Designing a minibinder against a nucleotidyltransferase family protein

The starting design is a 63-residue minibinder: MTIEERLEKNRKILERNFRKLVDLGDFFGDDDDDDDDDDDEEIAERGLRMALQRLEENLLKEQ

Its target is a nucleotidyltransferase family protein from the TACK group, or possibly one domain of it: MVGYGRALHRENEILKTIRAFADAGLNFIVVGGYAVSGLGRHRFSVELDVIVDEKDLDTFTKILKESVFEQHAEGAGFDEANGGRFVSYIKRIDGLPATVDLLVGSLVCRATNASWSYEYIRRHSIATEVSGIELSVKCRVPERELLIAIKIHSGRRAD

Here is the predicted structure of the unmutated complex.
Amino acid sequence: MVGYGRALHRENEILKTIRAFADAGLNFIVVGGYAVSGLGRHRFSVELDVIVDEKDLDTFTKILKESVFEQHAEGAGFDEANGGRFVSYIKRIDGLPATVDLLVGSLVCRATNASWSYEYIRRHSIATEVSGIELSVKCRVPERELLIAIKIHSGRRAD
Amino acid sequence: MTIEERLEKNRKILERNFRKLVDLGDFFGDDDDDDDDDDDEEIAERGLRMALQRLEENLLKEQ
């Protein structure tokens, strides 16, 4: 049982962060492990991946800093047409790391260099409930077929 | 490498990744007594078709 209560607390804090984004009226799409939880089976995830519009980036940053996240890393895709920028935030919750990755304007898959724009993903997204053990939050995730397509391009961290 | 060679190489990568995902059951879950198994396979096949289409579209954009 070591760490179950801490992993649950981390999950709750990540879901509250998604809720804070939604309550602020921001437009975003949750991808990665939390999107899988919304469309399928629950599992604990240390990382929240969110595709955001570049115009909203400052507001996402403000909310994350108010929740005591700090910038951990950033990078840019080399593909000018897609932007490819990401900014990663981290905090520790009961000693466990929790990260939030903001994918700014696009999602770029390293294995094939395929990319999807924020607008494309938004058009192929649905509103659903992303559930943890104790909490749930309504937000947008990709349609199941798009999420599978993204995962096929990405492989298992084959970057 | 030519565009045709890049397309074929990446197509093989995508088909391999798709096979891995199906074999591991990442998207189809388990075999509980629900009746949704056929829908999951159809959704996965549409996902593969979408992935292949995106690969072609991205390569054409490089022109």
């Amino acid at each position: 049982m070591v760490g179950y209560g801490r992993a649950l607390h981390r999950e709750n804090e990540i879901l509250k962060t998604i809720r804070a984004f939604a309550d602020a009226g921001l437009n975003f799409i949750v991808v990665g492990g939390y999107a899988v939880s919304g469309l399928g089976r629950h599992r604990f995830s240390v990382e929240l991946d969110v595709i955001v519009d570049e115009k909203d980036l400052d507001t996402f940053t403000k909310i994350l800093k108010e929740s005591v996240f700090e910038q951990h890393a950033e990078g840019a895709g080399f593909d000018e047409a897609n932007g490819g920028r990401f900014v990663s935030y981290i905090k520790r919750i009961d000693g466990l790391p929790a990260t939030v990755d903001l994918l700014v304007g696009s999602l770029v898959c390293r294995a094939t260099n395929a990319s999807w724009s924020y607008e494309y993903i938004r058009r192929h997204s649905i509103a659903t409930e992303v559930s943890g053990i104790e909490l749930s939050v309504k937000c947008r995730v990709p349609e199941r077929e798009l999420l599978i397509a993204i995962k096929i391009h990405s492989g298992r961290r084959a970057d | 490498m030519t565009i045709e060679e890049r397309l074929e190489k990446n197509r093989k990568i995508l088909e391999r990744n798709f096979r891995k995902l199906v074999d591991l059951g990442d998207f189809f879950g388990d075999d509980d007594d629900d009746d949704d198994d056929d829908d999951d396979e159809e959704i996965a096949e549409r996902g593969l078709r979408m992935a292949l289409q995106r690969l072609e579209e991205n390569l054409l954009k490089e022109q």

All structures and binding outcomes here are computed predictions, and none comes from an experiment.

The binder has two helices joined by an aspartate-rich loop, and both lie against the target helix running from Arg144 to His153. From the binder's first helix, Leu14, Asn17, Phe18 and Leu21 gather around target Ile152. Along its second, Asp40 and Arg46 form salt bridges with target Arg144 and Glu145, Met50 and Ala51 cover target Ala149, and Arg54 and Asn58 reach the target strand from Asn113 to Trp116. Each mutant is made from the current lead, initially this design, and compared with it.

1. G47A+L55K ranks worse. Both positions lie in the binder's second helix, where Gly47 grazes the target helix and Leu55 brushes target His153. The mutant cannot be placed reliably on the target, so there are no new contacts to read, and either the added methyl or the new charge could be responsible.

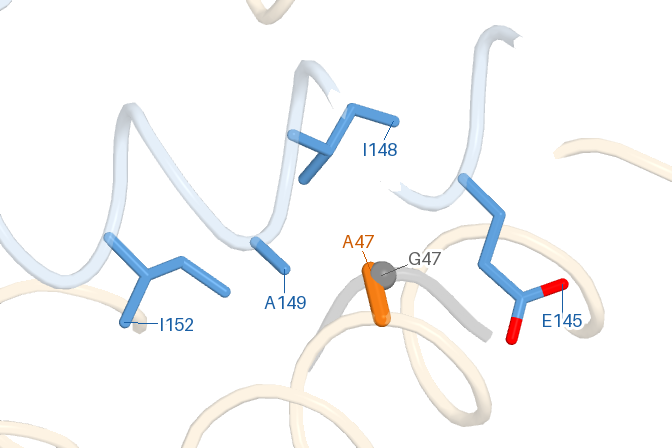
G47A is shown near target Glu145, Ile148, Ala149 and Ile152, with the old residue gray, the new orange and the target's residues blue. Each close-up shows one of several predicted models, with close polar atoms joined by dashes; only those that persist from model to model count as bonds in the text.

2. D31Q+R54N outperforms the starting design in silico and becomes the current lead. Binder loop position 31 makes no lasting contact before or after. In the second helix, Asn54 rests on target Trp116 as the arginine did, and adds a hydrogen bond to the backbone of target Ser115. A short amide plausibly suits this strand, although the edits are not tested separately and binder Asp40 loses its salt bridge.

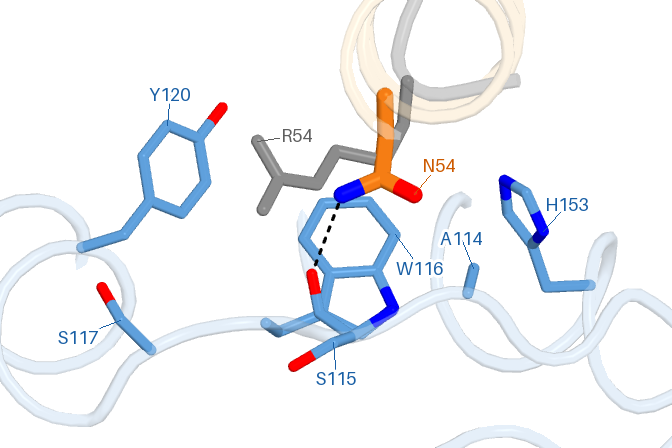
R54N is shown with target Ser115, Trp116 and their neighbours.

3. With I13F+N58Q the modelled interaction gets stronger, and both edits are carried forward. In the binder's first helix, Ile13 has no stable partner, whereas Phe13 lies against target Ala111 and Thr112. Binder Gln58 exchanges the asparagine's contacts with target Ala114 and Ser115 for a hydrogen bond to the Thr112 backbone. Both larger side chains thus reach the same target loop, and either may supply the gain.

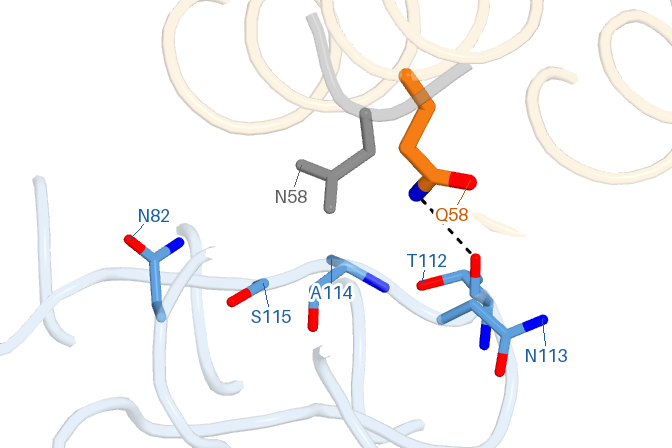
N58Q is shown beside target Thr112, Asn113, Ala114 and Ser115.

4. F13V+A51E ranks far worse, with no dependable placement on the target. Valine removes the ring just gained at binder position 13. Binder Ala51 fits against target Ala149 and Ile152 while its backbone hydrogen bonds to His153, so glutamate probably forces bulk and charge into a tight space. The two effects cannot be separated.

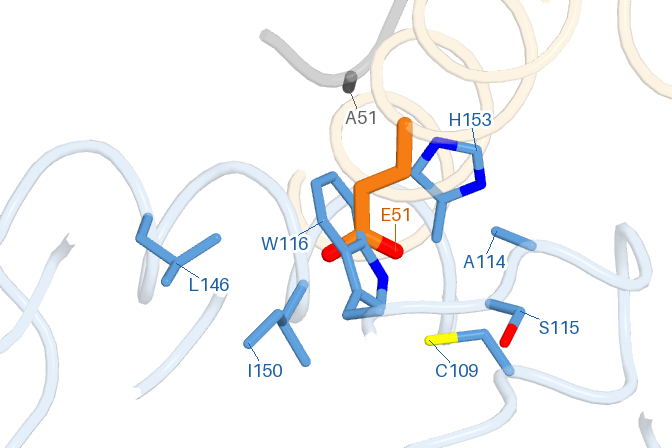
A51E is laid onto the earlier design's pose, near target Trp116, Leu146 and His153.

5. F28L+M50F underperforms by a wide margin in silico. In the current lead, binder loop residue Phe28 nestles among target Leu39, Arg144, Leu147 and Ile148 and shares a backbone hydrogen bond with Arg41; Leu28 only skims Leu39. Binder Phe50 keeps the methionine's contacts with target Glu145 and Leu146 but loses Tyr120 and His124. Packing thins at both sites, and binder Gln58 also loses its hydrogen bond, which together may explain the drop.

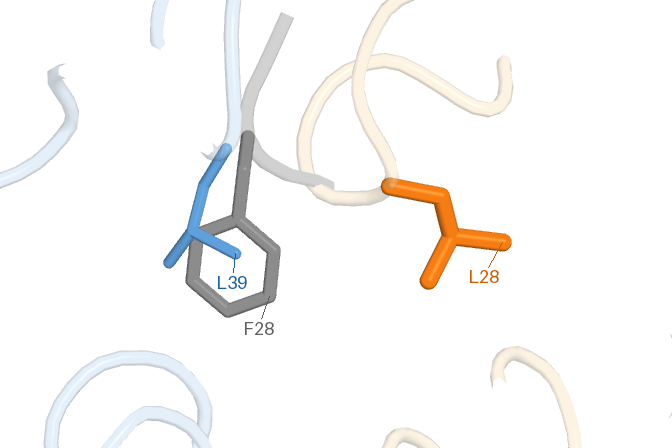
F28L is shown near target Leu39, with the old binder laid onto the new pose.

6. For I43L+A44T, the modelled interaction gets weaker. Early in the binder's second helix, Leu43 retains the isoleucine's contacts with target Arg144 and Glu145 and adds Ile148. Binder Thr44, like the alanine, hardly reaches the target. Contacts are gained elsewhere too, so they do not explain the result.

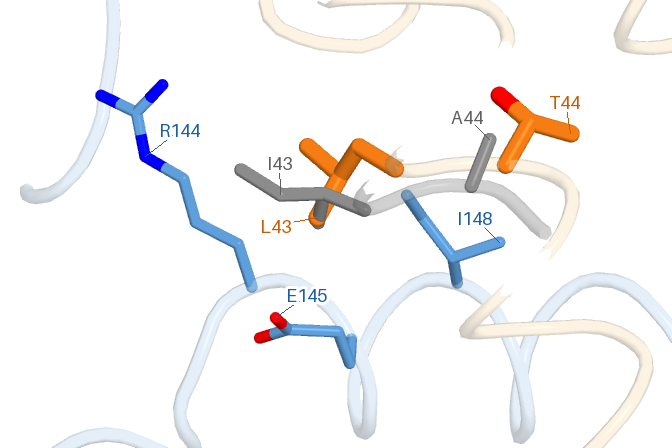
I43L+A44T is shown against target Arg144, Glu145 and Ile148.

7. N10Y ranks worse than the current lead. Asparagine and tyrosine at this position in the binder's first helix both lean on target Thr112. The ring finds no new partner, and the contacts leave the decline unexplained.

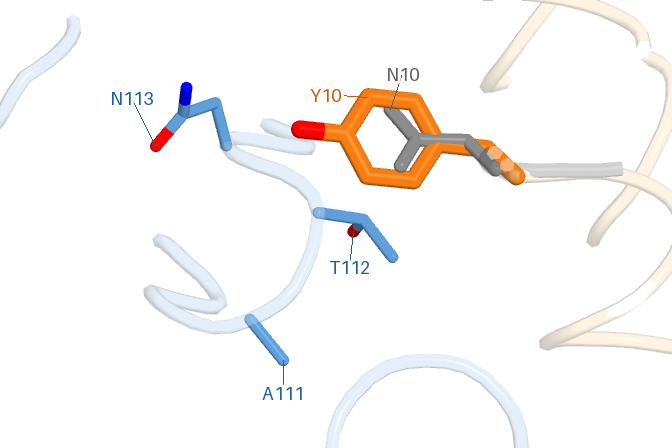
N10Y is shown beside target Ala111, Thr112 and Asn113.

8. F27I leaves the ranking about level and is not kept. Either side chain in the binder's loop touches target Ile148, which suggests that this hydrophobic contact does not require an aromatic ring.

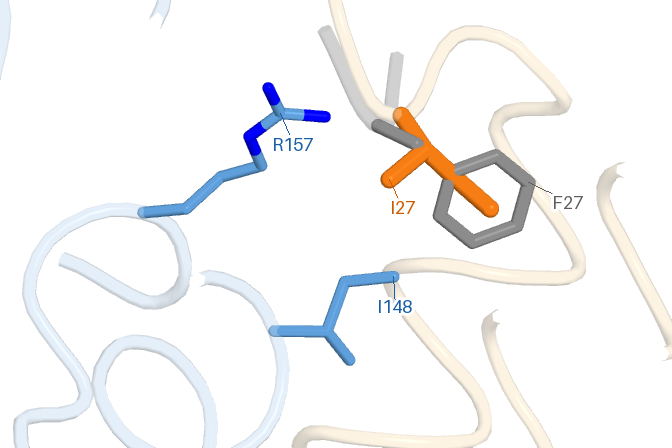
F27I is shown with target Ile148 and Arg157.

9. G47A on its own underperforms in silico. Where binder Gly47 only grazes the target helix, alanine presses on target Glu145 and Ile148. The binder's loop gains contacts, but its Leu48 leaves target Ile152 and its Asn10 leaves target Thr112. A reasonable inference is that glycine lets the helices approach closely, and that even a methyl group changes how they sit.

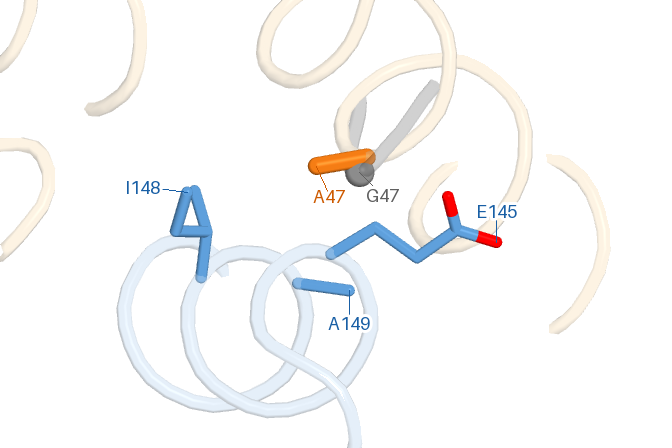
G47A is shown facing target Glu145, Ile148 and Ala149.

10. R46V+M50K makes the modelled interaction far weaker, and no trustworthy complex emerges. In the current lead, binder Arg46 lies on target Glu145, and binder Met50 spans target Tyr120, His124, Glu145 and Leu146. Valine is shorter, uncharged and less suited to a helix, while lysine brings charge to a partly hydrophobic patch. Either could account for the loss.

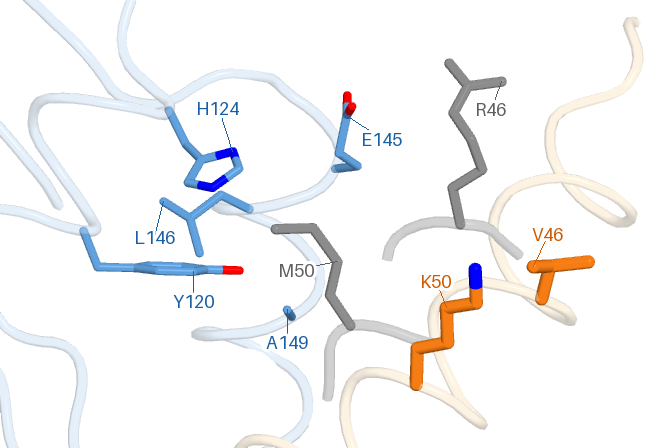
R46V+M50K is laid onto the earlier design's pose, near target Tyr120, His124, Glu145 and Leu146.

11. F18W+G47I ranks far worse, and its position on the target is uncertain. Binder Phe18 normally sits on target Ile152, with binder Gly47 close by. Since alanine is already unfavourable at position 47, isoleucine probably crowds the helices further, though the larger tryptophan may contribute.

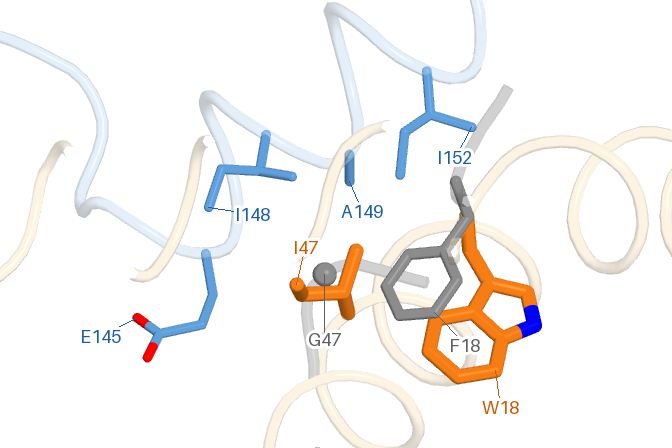
F18W+G47I is shown with target Glu145, Ile148, Ala149 and Ile152.

12. N10Q+M50Y underperforms heavily in silico and yields no reliable bound structure. Glutamine lengthens the binder side chain beside target Thr112, and tyrosine puts a rigid ring where methionine bends between target Tyr120 and Leu146. Phenylalanine, lysine and tyrosine at position 50 all accompany large losses, which points to a preference for methionine, but each comes with another edit.

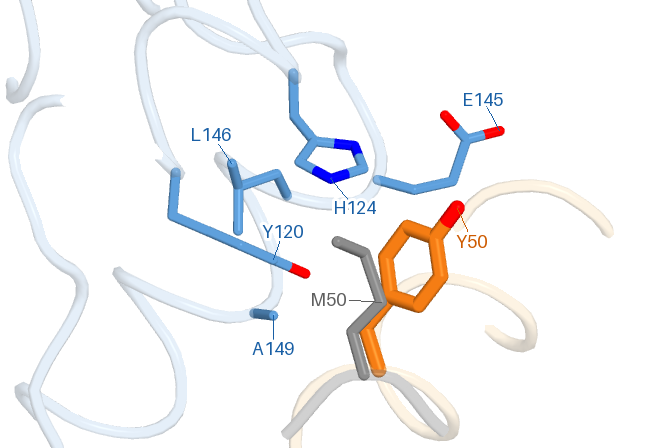
M50Y is shown among target Tyr120, His124, Glu145 and Leu146.

13. With A44V+A51T the ranking is far worse, and the mutant has no convincing placement. Binder Ala44 just reaches target Ile148, and binder Ala51 lies against target Ala149 and Ile152. Both replacements branch near the backbone, so they may crowd the target or destabilize the binder's second helix.

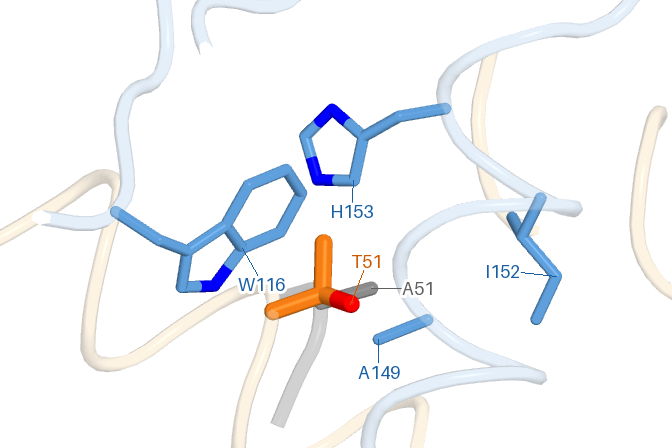
A51T is shown near target Trp116, Ala149, Ile152 and His153.

14. F28D leaves the modelled interaction essentially unchanged, and the current lead stays. The ring's hydrophobic packing disappears, but binder Asp28 makes a backbone hydrogen bond to target Arg144 and a salt bridge with target Lys151, which binder Asp26 also pairs with. Polar contacts apparently compensate. The ring is therefore replaceable, which casts more suspicion on M50F in mutant 5, although leucine could not form that salt bridge.

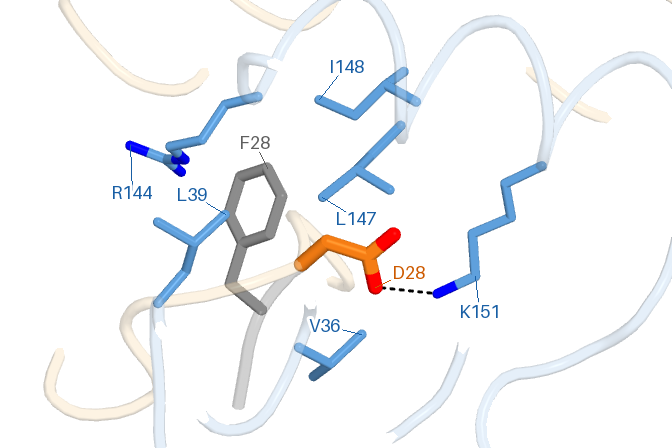
F28D is shown with target Leu39, Arg144, Leu147, Ile148 and Lys151.

15. L21I ranks better and becomes the current lead. By this stage Leu21, in the binder's first helix, touches only target Lys151, while isoleucine reaches Ile152 as well. The binder's loop also adjusts: Asp26 pairs with target Lys151, Phe27 trades packing on target Ile148 for a backbone hydrogen bond to Arg144, and Phe28 reaches target Val36. The side chain is the same size, so the benefit likely comes from shape.

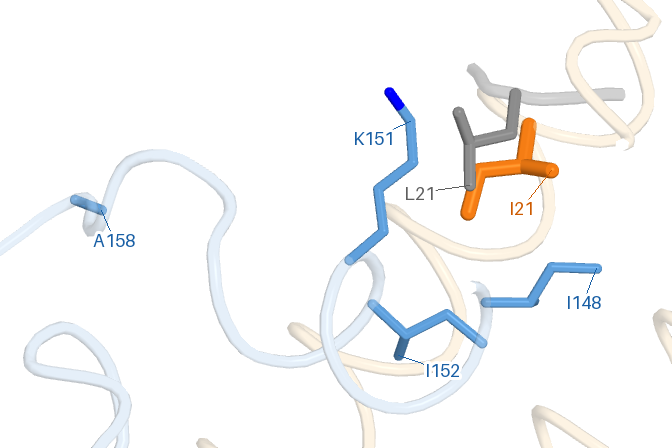
L21I is shown beside target Ile148, Lys151 and Ile152.

16. G29D weakens the modelled interaction. Gly29 in the binder's loop lightly brushes target Leu39 and Arg144, and aspartate finds no lasting partner. Binder Phe27 loses its hydrogen bond to target Arg144, and binder Phe28 shifts from target Lys151 to Arg144. Glycine may permit a loop shape that aspartate disfavours.

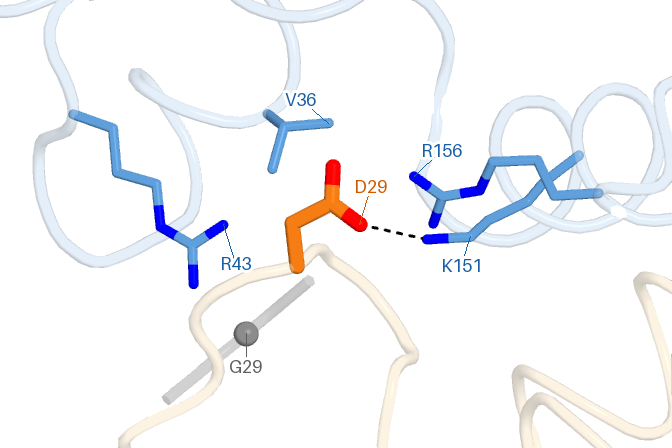
G29D is shown near target Val36, Arg43, Lys151 and Arg156, with the old binder laid onto the new pose.

The best design overall is mutant 15, which carries I13F+L21I+D31Q+R54N+N58Q. It ranks far better than the start, and its interface is predicted with confidence.

Its sequence is: MTIEERLEKNRKFLERNFRKIVDLGDFFGDQDDDDDDDDDEEIAERGLRMALQNLEEQLLKEQ

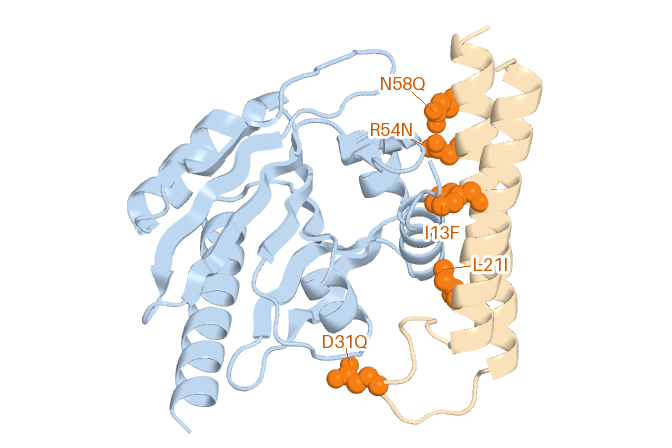
The final complex is shown with the target pale blue, the binder pale orange and side chains that differ from the start as orange spheres.

The predictions favour a binder that surrounds target Ile152 with hydrophobic side chains, here Leu14, Phe18, Ile21, Leu48 and Ala51. Along the same target helix, they favour glycine at binder position 47 and, on the evidence of paired edits, a small alanine at 51 and a flexible methionine at 50. Complementary charges border this core, with binder Asp26, Asp40 and Arg46 meeting target Lys151, Arg144 and Glu145. Near target Ala111 to Trp116, the better designs offer an aromatic ring at binder position 13 and amides at 54 and 58 that hydrogen bond to the target backbone, though none of these is tested alone.

Binder loop positions 27 and 28 are more forgiving, accepting isoleucine and aspartate respectively. The predictions argue against aspartate at binder position 29, tyrosine at 10, replacing Met50, and adding bulk at 47 or 51, where the target appears to leave room only for the smallest residues.